# Mutating a nanobody against an autotransporter-associated beta strand repeat protein

The starting design is a nanobody (VHH) modelled with its CDR3 lying along a strand of the target, an autotransporter-associated beta strand repeat-containing protein from Pseudomonadota, possibly represented here by a single domain.

Target sequence: SVVLAFTASATLDAGAGVSLGNAINLASGVALTLPGSNTLTLSGVIDGNGSLIKNGATTLTLSAANTYTGGTTINDGTLALGLGGSLA

Starting nanobody: QVQLVESGGGLVQAGGSLRLSCAASGFTFPISRRAWYRQAPGKEREWVAAIDIGDGKTRYADSVKGRFTISRDNAKNTVYLQMNSLKPEDTAVYYCNVAAPLVPDITIIYWGQGTQVTVSA

Co-folded model of the target and the binder:
Amino acid sequence: SVVLAFTASATLDAGAGVSLGNAINLASGVALTLPGSNTLTLSGVIDGNGSLIKNGATTLTLSAANTYTGGTTINDGTLALGLGGSLA
Amino acid sequence: QVQLVESGGGLVQAGGSLRLSCAASGFTFPISRRAWYRQAPGKEREWVAAIDIGDGKTRYADSVKGRFTISRDNAKNTVYLQMNSLKPEDTAVYYCNVAAPLVPDITIIYWGQGTQVTVSA
């Protein structure tokens, strides 16, 4: 799979309940926002020095051994760790 | 380096016109839609206009229809918002965005930092 490299802050929006298997790299200073429109599973490794922002009432599931260092903000709903999931 | 740069904002009297620009650079993937949004103090960000990059179809919020025109220059990777017959109610920070489908049901959205438009009575 292709690595999704984010060099600027962005929103990753799911239009239906889906799983995305791509690895994700978050550059320093980048915040990736998950707006919570629908349930989403991220099963690729998320690395880099950026951060995640979880919004919305739906569940975001992380199912990889993630190593990003910029922290995680949960504004609403649930962030779950699936099988194989961890945060550094 | 993905960048969205808005310009063209400013202070204008009611009835006047402004043209906003939003230049995009550093995108290595297909862009399907560009849009303008605005946010007045104390209000939620609201959609203003959109253009489909492939076919050039445009859409407008009812509050701006007939007064605002979105257009594009694909060679410069830039979209414009021509704002005519401006009213004090149009005062807001105007943001452009880029929407790019990644796979079915997943869209990546990038936002500009905004440009201030102030319409005085």

Residues are numbered sequentially along each chain, not by an antibody scheme. All structures and binding effects here are predictions from computer models, not measurements.

The nanobody's D105, T107 and I109 form backbone hydrogen bonds with target G15, D13 and T11, respectively, like an added beta strand. Between and beyond them, I106 rests on target L12, A14 and V18, I108 on F6, and Y110 on F6, A8 and A10. Nanobody L102 reaches target L4 and L20.

Each step mutates the nanobody and is compared with the baseline, the best design up to that point.

## Step 1: I109->T

I109->T comes out far behind in the prediction. Isoleucine both pairs with the backbone of target T11 and lies against that residue, whereas the threonine variant has no dependable placement. Both side chains are beta-branched and suit strands, so the loss of nonpolar bulk is the likelier cause. The starting design remains the baseline.

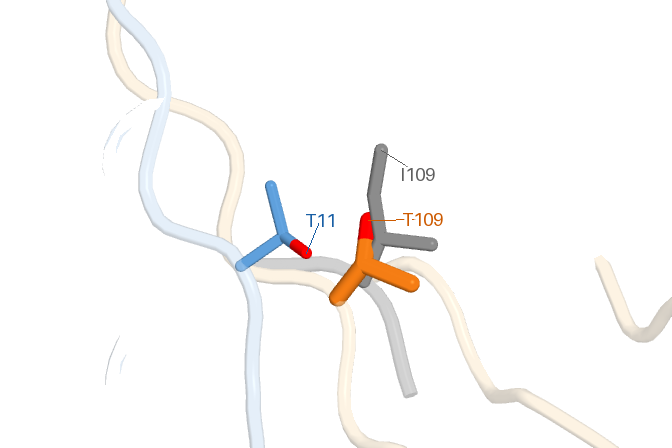
I109->T beside target T11, with the old side chain gray, the new one orange and target residues blue, as in all close-ups. These views use one predicted model apiece and draw its polar contacts as dashes; the text follows the consensus of the predictions, so the two can differ.

## Step 2: A100->I

With A100->I, the design ranks higher and becomes the baseline. Neither residue at this CDR3 position touches the target consistently, so contacts do not explain the gain. A bulkier, branched side chain may help hold the loop in shape.

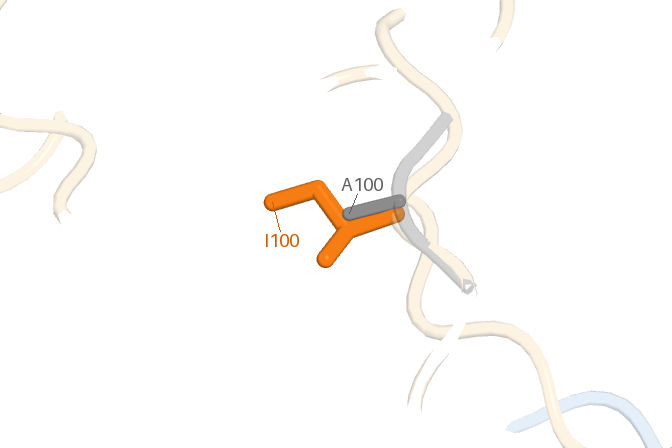
A100->I, with no target residue near enough to draw.

## Step 3: I109->L/Y110->V

The pair I109->L/Y110->V ranks lower and is dropped. Leucine keeps the backbone bond to target T11 and leans on that residue. Valine only grazes target A8, S9 and A10, and misses F6, which tyrosine covers. New contacts from nanobody I108 to target L12 and from W111 to target S9 do not compensate. The missing ring looks the more likely cause, though this step cannot separate the mutations.

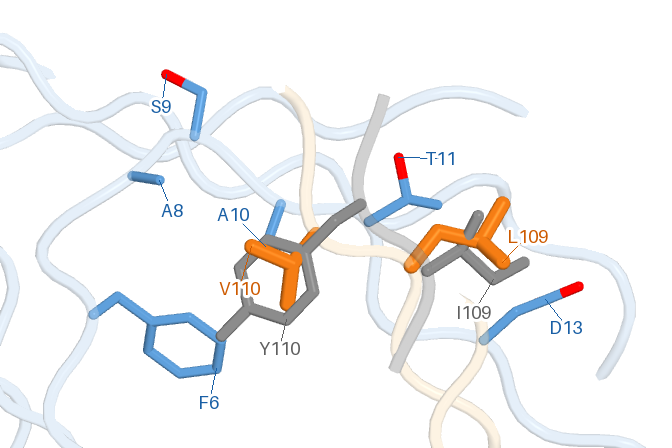
I109->L/Y110->V with target F6, A8, S9, A10, T11 and D13.

## Step 4: I106->N/I109->L

I106->N/I109->L falls far behind the baseline in the prediction and is discarded. The model cannot place this variant reliably. Asparagine puts a polar amide where isoleucine meets the nonpolar target residues L12, A14 and V18. Since L109 retains strand pairing in step 3, suspicion falls on N106, without proof.

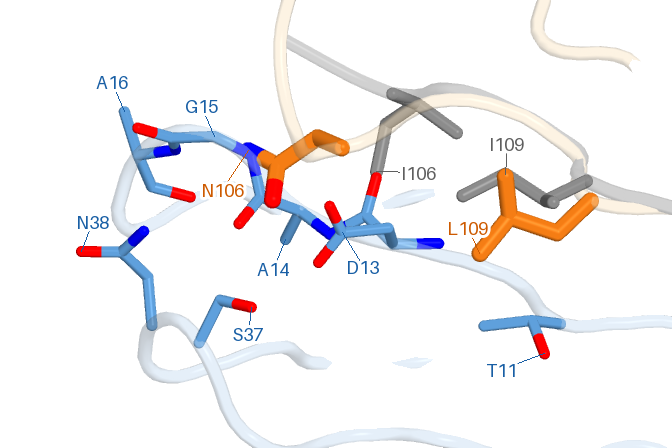
I106->N/I109->L laid onto the earlier design's pose, with target T11, D13, A14, G15, A16, S37 and N38.

## Step 5: P101->R/V103->T

The prediction puts P101->R/V103->T ahead, and both mutations join I100 in the baseline. Neither new CDR3 residue has a lasting target contact, and the faint contact of V103 with target L20 disappears. Elsewhere, nanobody framework residue V2 now meets target A8 and CDR1 residue F29 meets target L4, while W111 loses a hydrogen bond to target T11. Replacing a rigid proline may let the nanobody settle differently, but neither mutation can be credited alone.

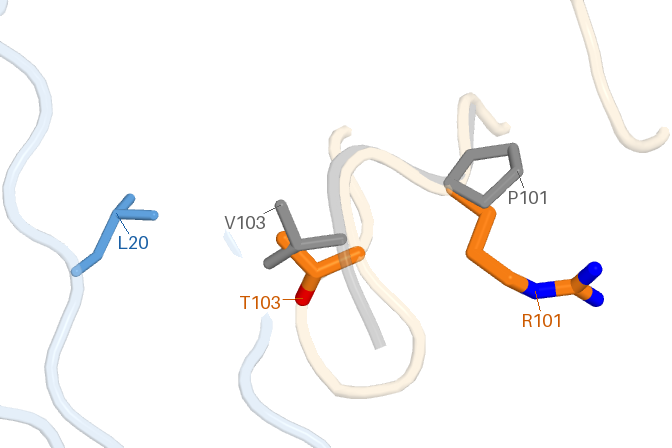
P101->R/V103->T near target L20.

## Step 6: I108->A/Y110->W

I108->A/Y110->W ranks far lower, so the baseline stands. Tryptophan covers target F6, A8 and A10 as tyrosine does, but alanine merely brushes F6, T11 and L12. Nanobody V2 and L102 also lose hold of target A8 and L20, respectively. Shrinking residue 108 plausibly leaves a gap beside F6, although tryptophan may share the cost.

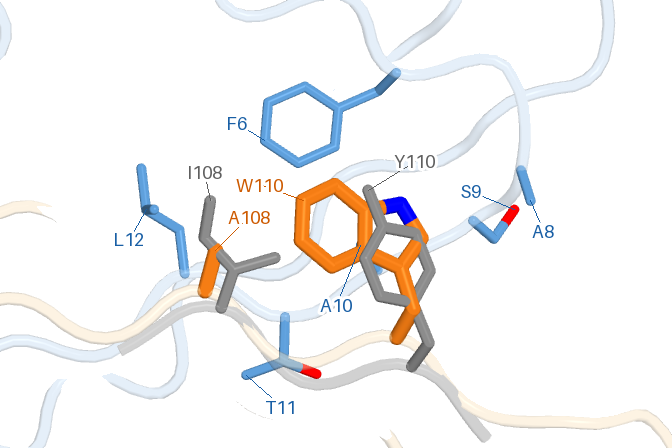
I108->A/Y110->W with target F6, A8, S9, A10, T11 and L12.

## Step 7: T107->L/Y110->I

Combining T107->L/Y110->I leaves the design far behind in the prediction, and neither is kept. Leucine preserves the backbone bond to target D13. Isoleucine reaches target F6 but not A8 or A10, suggesting that a hydrophobic side chain needs a ring's breadth to span this patch. Nanobody Q1, I108 and W111 gain contacts with target T7, L12 and S9, respectively, while V2 leaves target A8 and D105 comes off the A16 side chain.

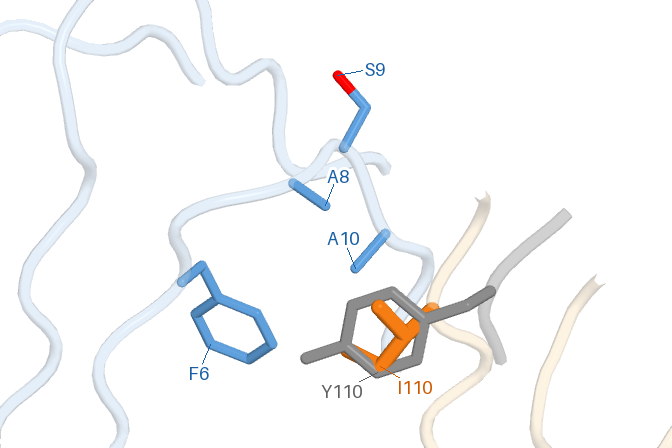
The Y110->I mutation with target F6, A8, S9 and A10.

## Step 8: D105->H

D105->H ranks about level with the baseline, which is retained. Histidine makes the same backbone bond to target G15 and lies against A16 and V18 just as aspartate does. The negative charge appears dispensable, as might be expected beside an uncharged stretch of the target.

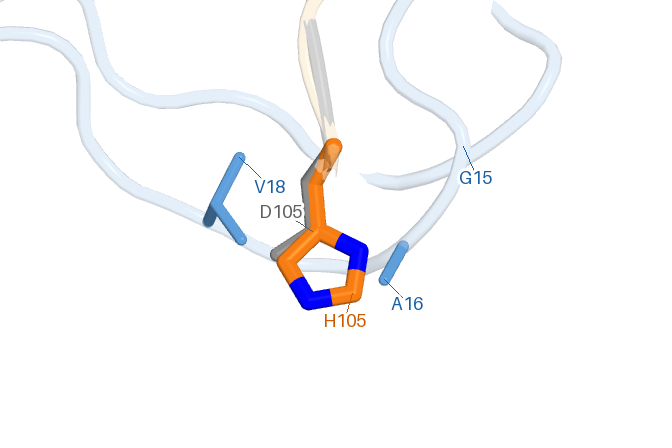
D105->H with target G15, A16 and V18.

## Step 9: F29->W/L102->Y

The ranking hardly moves with F29->W/L102->Y, and the pair is not adopted. In CDR1, tryptophan contacts the target's V2 instead of its L4. In CDR3, tyrosine keeps target L4 but trades L20 for packing and a hydrogen bond with N22. Nanobody D105 also stops packing against target A16. The gains and losses may simply cancel.

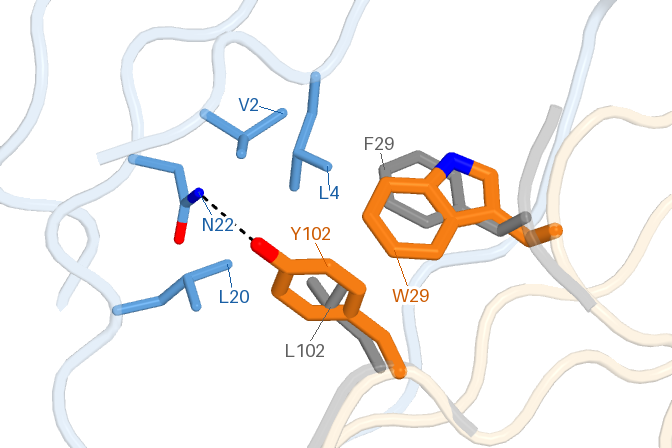
F29->W/L102->Y with target V2, L4, L20 and N22.

## Step 10: I106->W/Y110->I

I106->W/Y110->I ranks far below the baseline and is set aside. No trustworthy binding arrangement emerges. I106 nestles among target L12, A14, V18 and L20, where an indole may be too large. However, I110 also features in the large drop of step 7, so the cost of tryptophan itself is unknown.

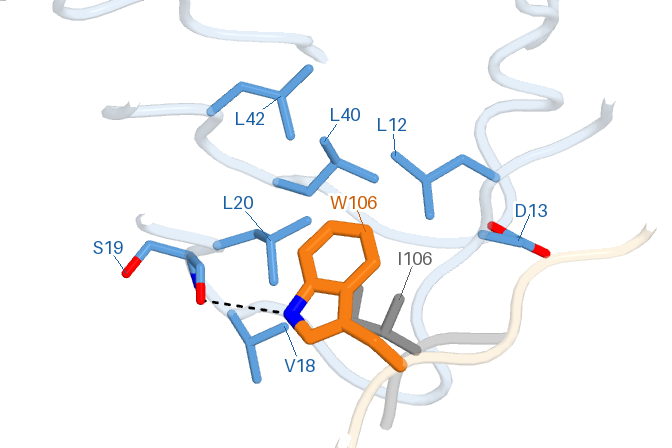
The I106->W mutation with target L12, D13, V18, S19, L20, L40 and L42.

## Step 11: D105->Y

For D105->Y the prediction is essentially a tie, and aspartate stays. Tyrosine reproduces the backbone bond to target G15 and the contacts with A16 and V18. With aspartate, histidine and tyrosine ranking alike, this position seems to work mainly through its backbone.

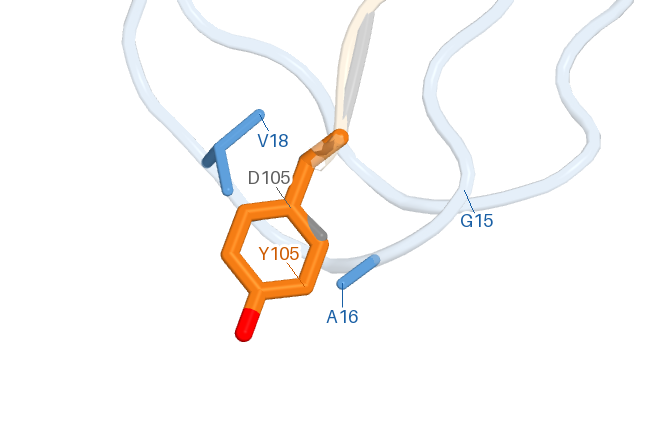
D105->Y with target G15, A16 and V18.

## Step 12: I108->G/Y110->D

I108->G/Y110->D comes out far behind in the prediction and goes no further. The variant's position on the target is uncertain. Both side chains that cover target F6 are gone: glycine offers no packing surface and favors strands poorly, while aspartate brings a charge to a nonpolar patch. Either could account for the drop.

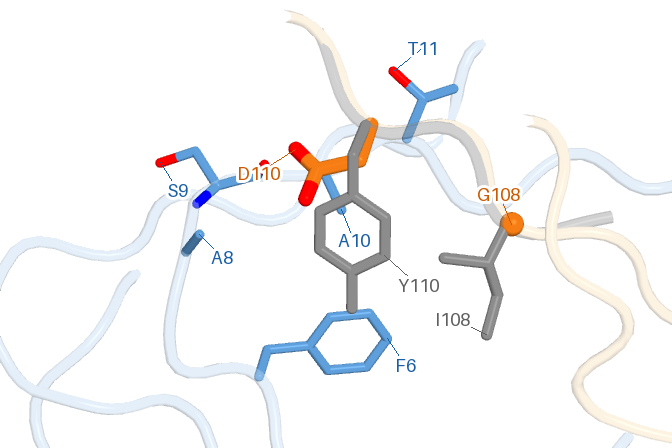
I108->G/Y110->D laid onto the earlier design's pose, with target F6, A8, S9, A10 and T11.

## Step 13: I108->H

On its own, I108->H ranks far lower, leaving the baseline unchanged. Isoleucine sits against target F6, but with histidine the model finds no convincing fit. This isolates position 108 as sensitive, probably because a flat, polar ring is a poor match for its hydrophobic surroundings.

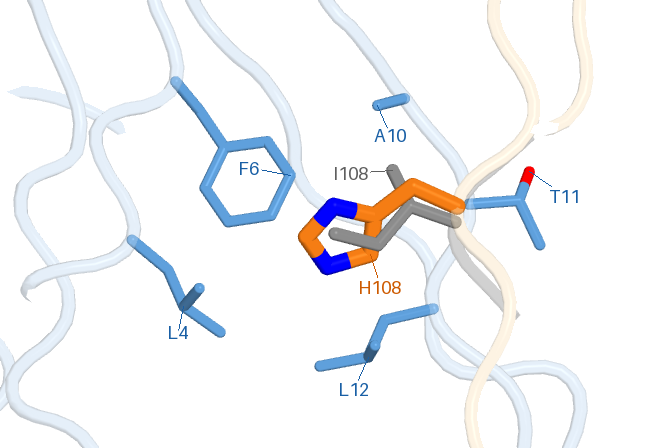
I108->H with target L4, F6, A10, T11 and L12.

## Step 14: I108->T

The prediction places I108->T far behind, and isoleucine is kept. Threonine still touches target F6, yet nanobody F29 loses target L4 and L102 loses L20. Beta branching is evidently not enough. Every replacement tried here is smaller or more polar, which suggests that nonpolar bulk at 108 helps seat the wider interface.

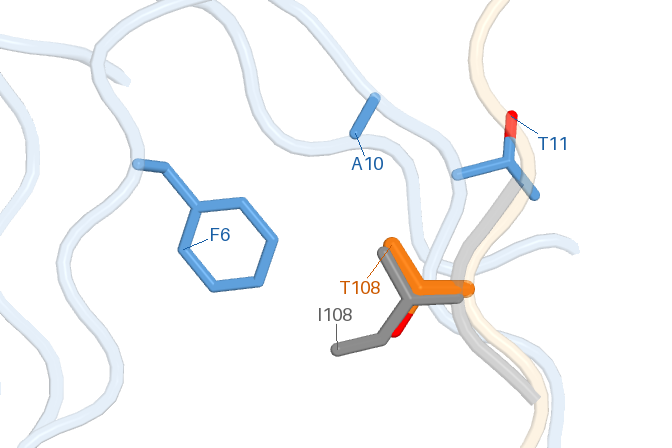
I108->T with target F6, A10 and T11.

## Step 15: I109->Y

I109->Y ranks neither clearly higher nor lower, so the baseline holds. Tyrosine keeps the backbone bond to target T11 and lies across T11 and D13. Set against threonine in step 1, this suggests that the position accepts different shapes if they offer enough nonpolar surface.

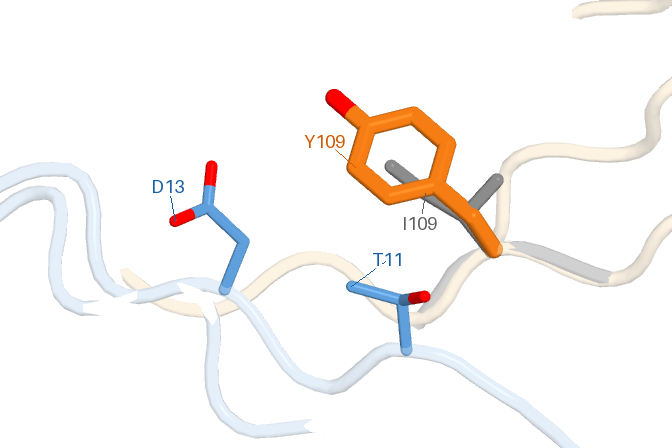
I109->Y with target T11 and D13.

## Step 16: Y110->V

Alone, Y110->V ranks far lower and is not carried forward. Valine again skims target A8, S9 and A10 without reaching F6, and nanobody V2 loses target A8. As in step 3, nanobody I108 gains target L12 and W111 forms a backbone bond to target S9, without offsetting the loss. The single mutation supports the inference that tyrosine's broad ring matters.

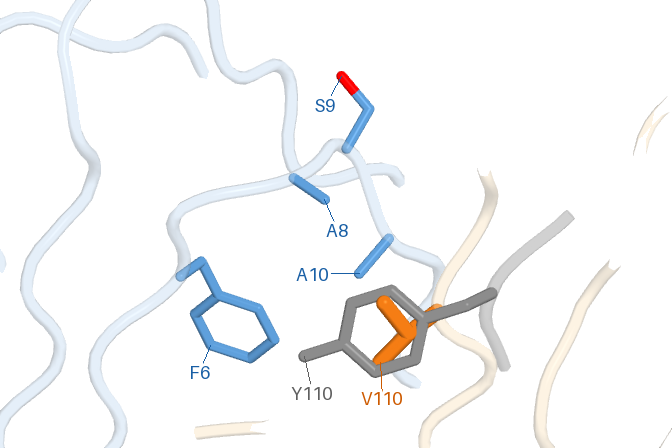
Y110->V with target F6, A8, S9 and A10.

## The resulting design and what the target wants

The best design is the baseline from step 5, carrying A100->I/P101->R/V103->T. It ranks far higher than the start, and its interface is predicted with confidence.

Final nanobody: QVQLVESGGGLVQAGGSLRLSCAASGFTFPISRRAWYRQAPGKEREWVAAIDIGDGKTRYADSVKGRFTISRDNAKNTVYLQMNSLKPEDTAVYYCNVAIRLTPDITIIYWGQGTQVTVSA

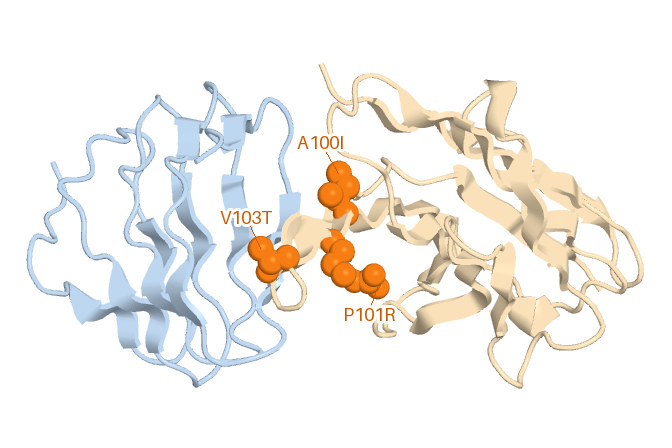
The final complex, with the target pale blue, the nanobody pale orange and side chains that differ from the start as orange spheres.

The predictions favor a CDR3 strand that pairs with target G15, D13 and T11 through nanobody positions 105, 107 and 109. Position 105 tolerates varied side chains. At 109, isoleucine and tyrosine rank alike, while threonine is best avoided.

For the target's hydrophobic face, the predictions favor isoleucine at 108 against F6 and tyrosine at 110 across F6, A8 and A10. Avoid small or polar residues at 108 and branched aliphatic ones at 110. Tryptophan at 110 keeps the contacts but is untested alone. Isoleucine is also the safest choice at 106, among target L12, A14, V18 and L20, though its replacements appear only in pairs.

Nanobody F29 and L102, around target L4 and L20, accept larger aromatics together without predicted benefit. The predicted gains come from positions 100, 101 and 103, which make no steady contact in the final design, so the loop leading into the strand is the most promising place to vary while the packing residues stay fixed.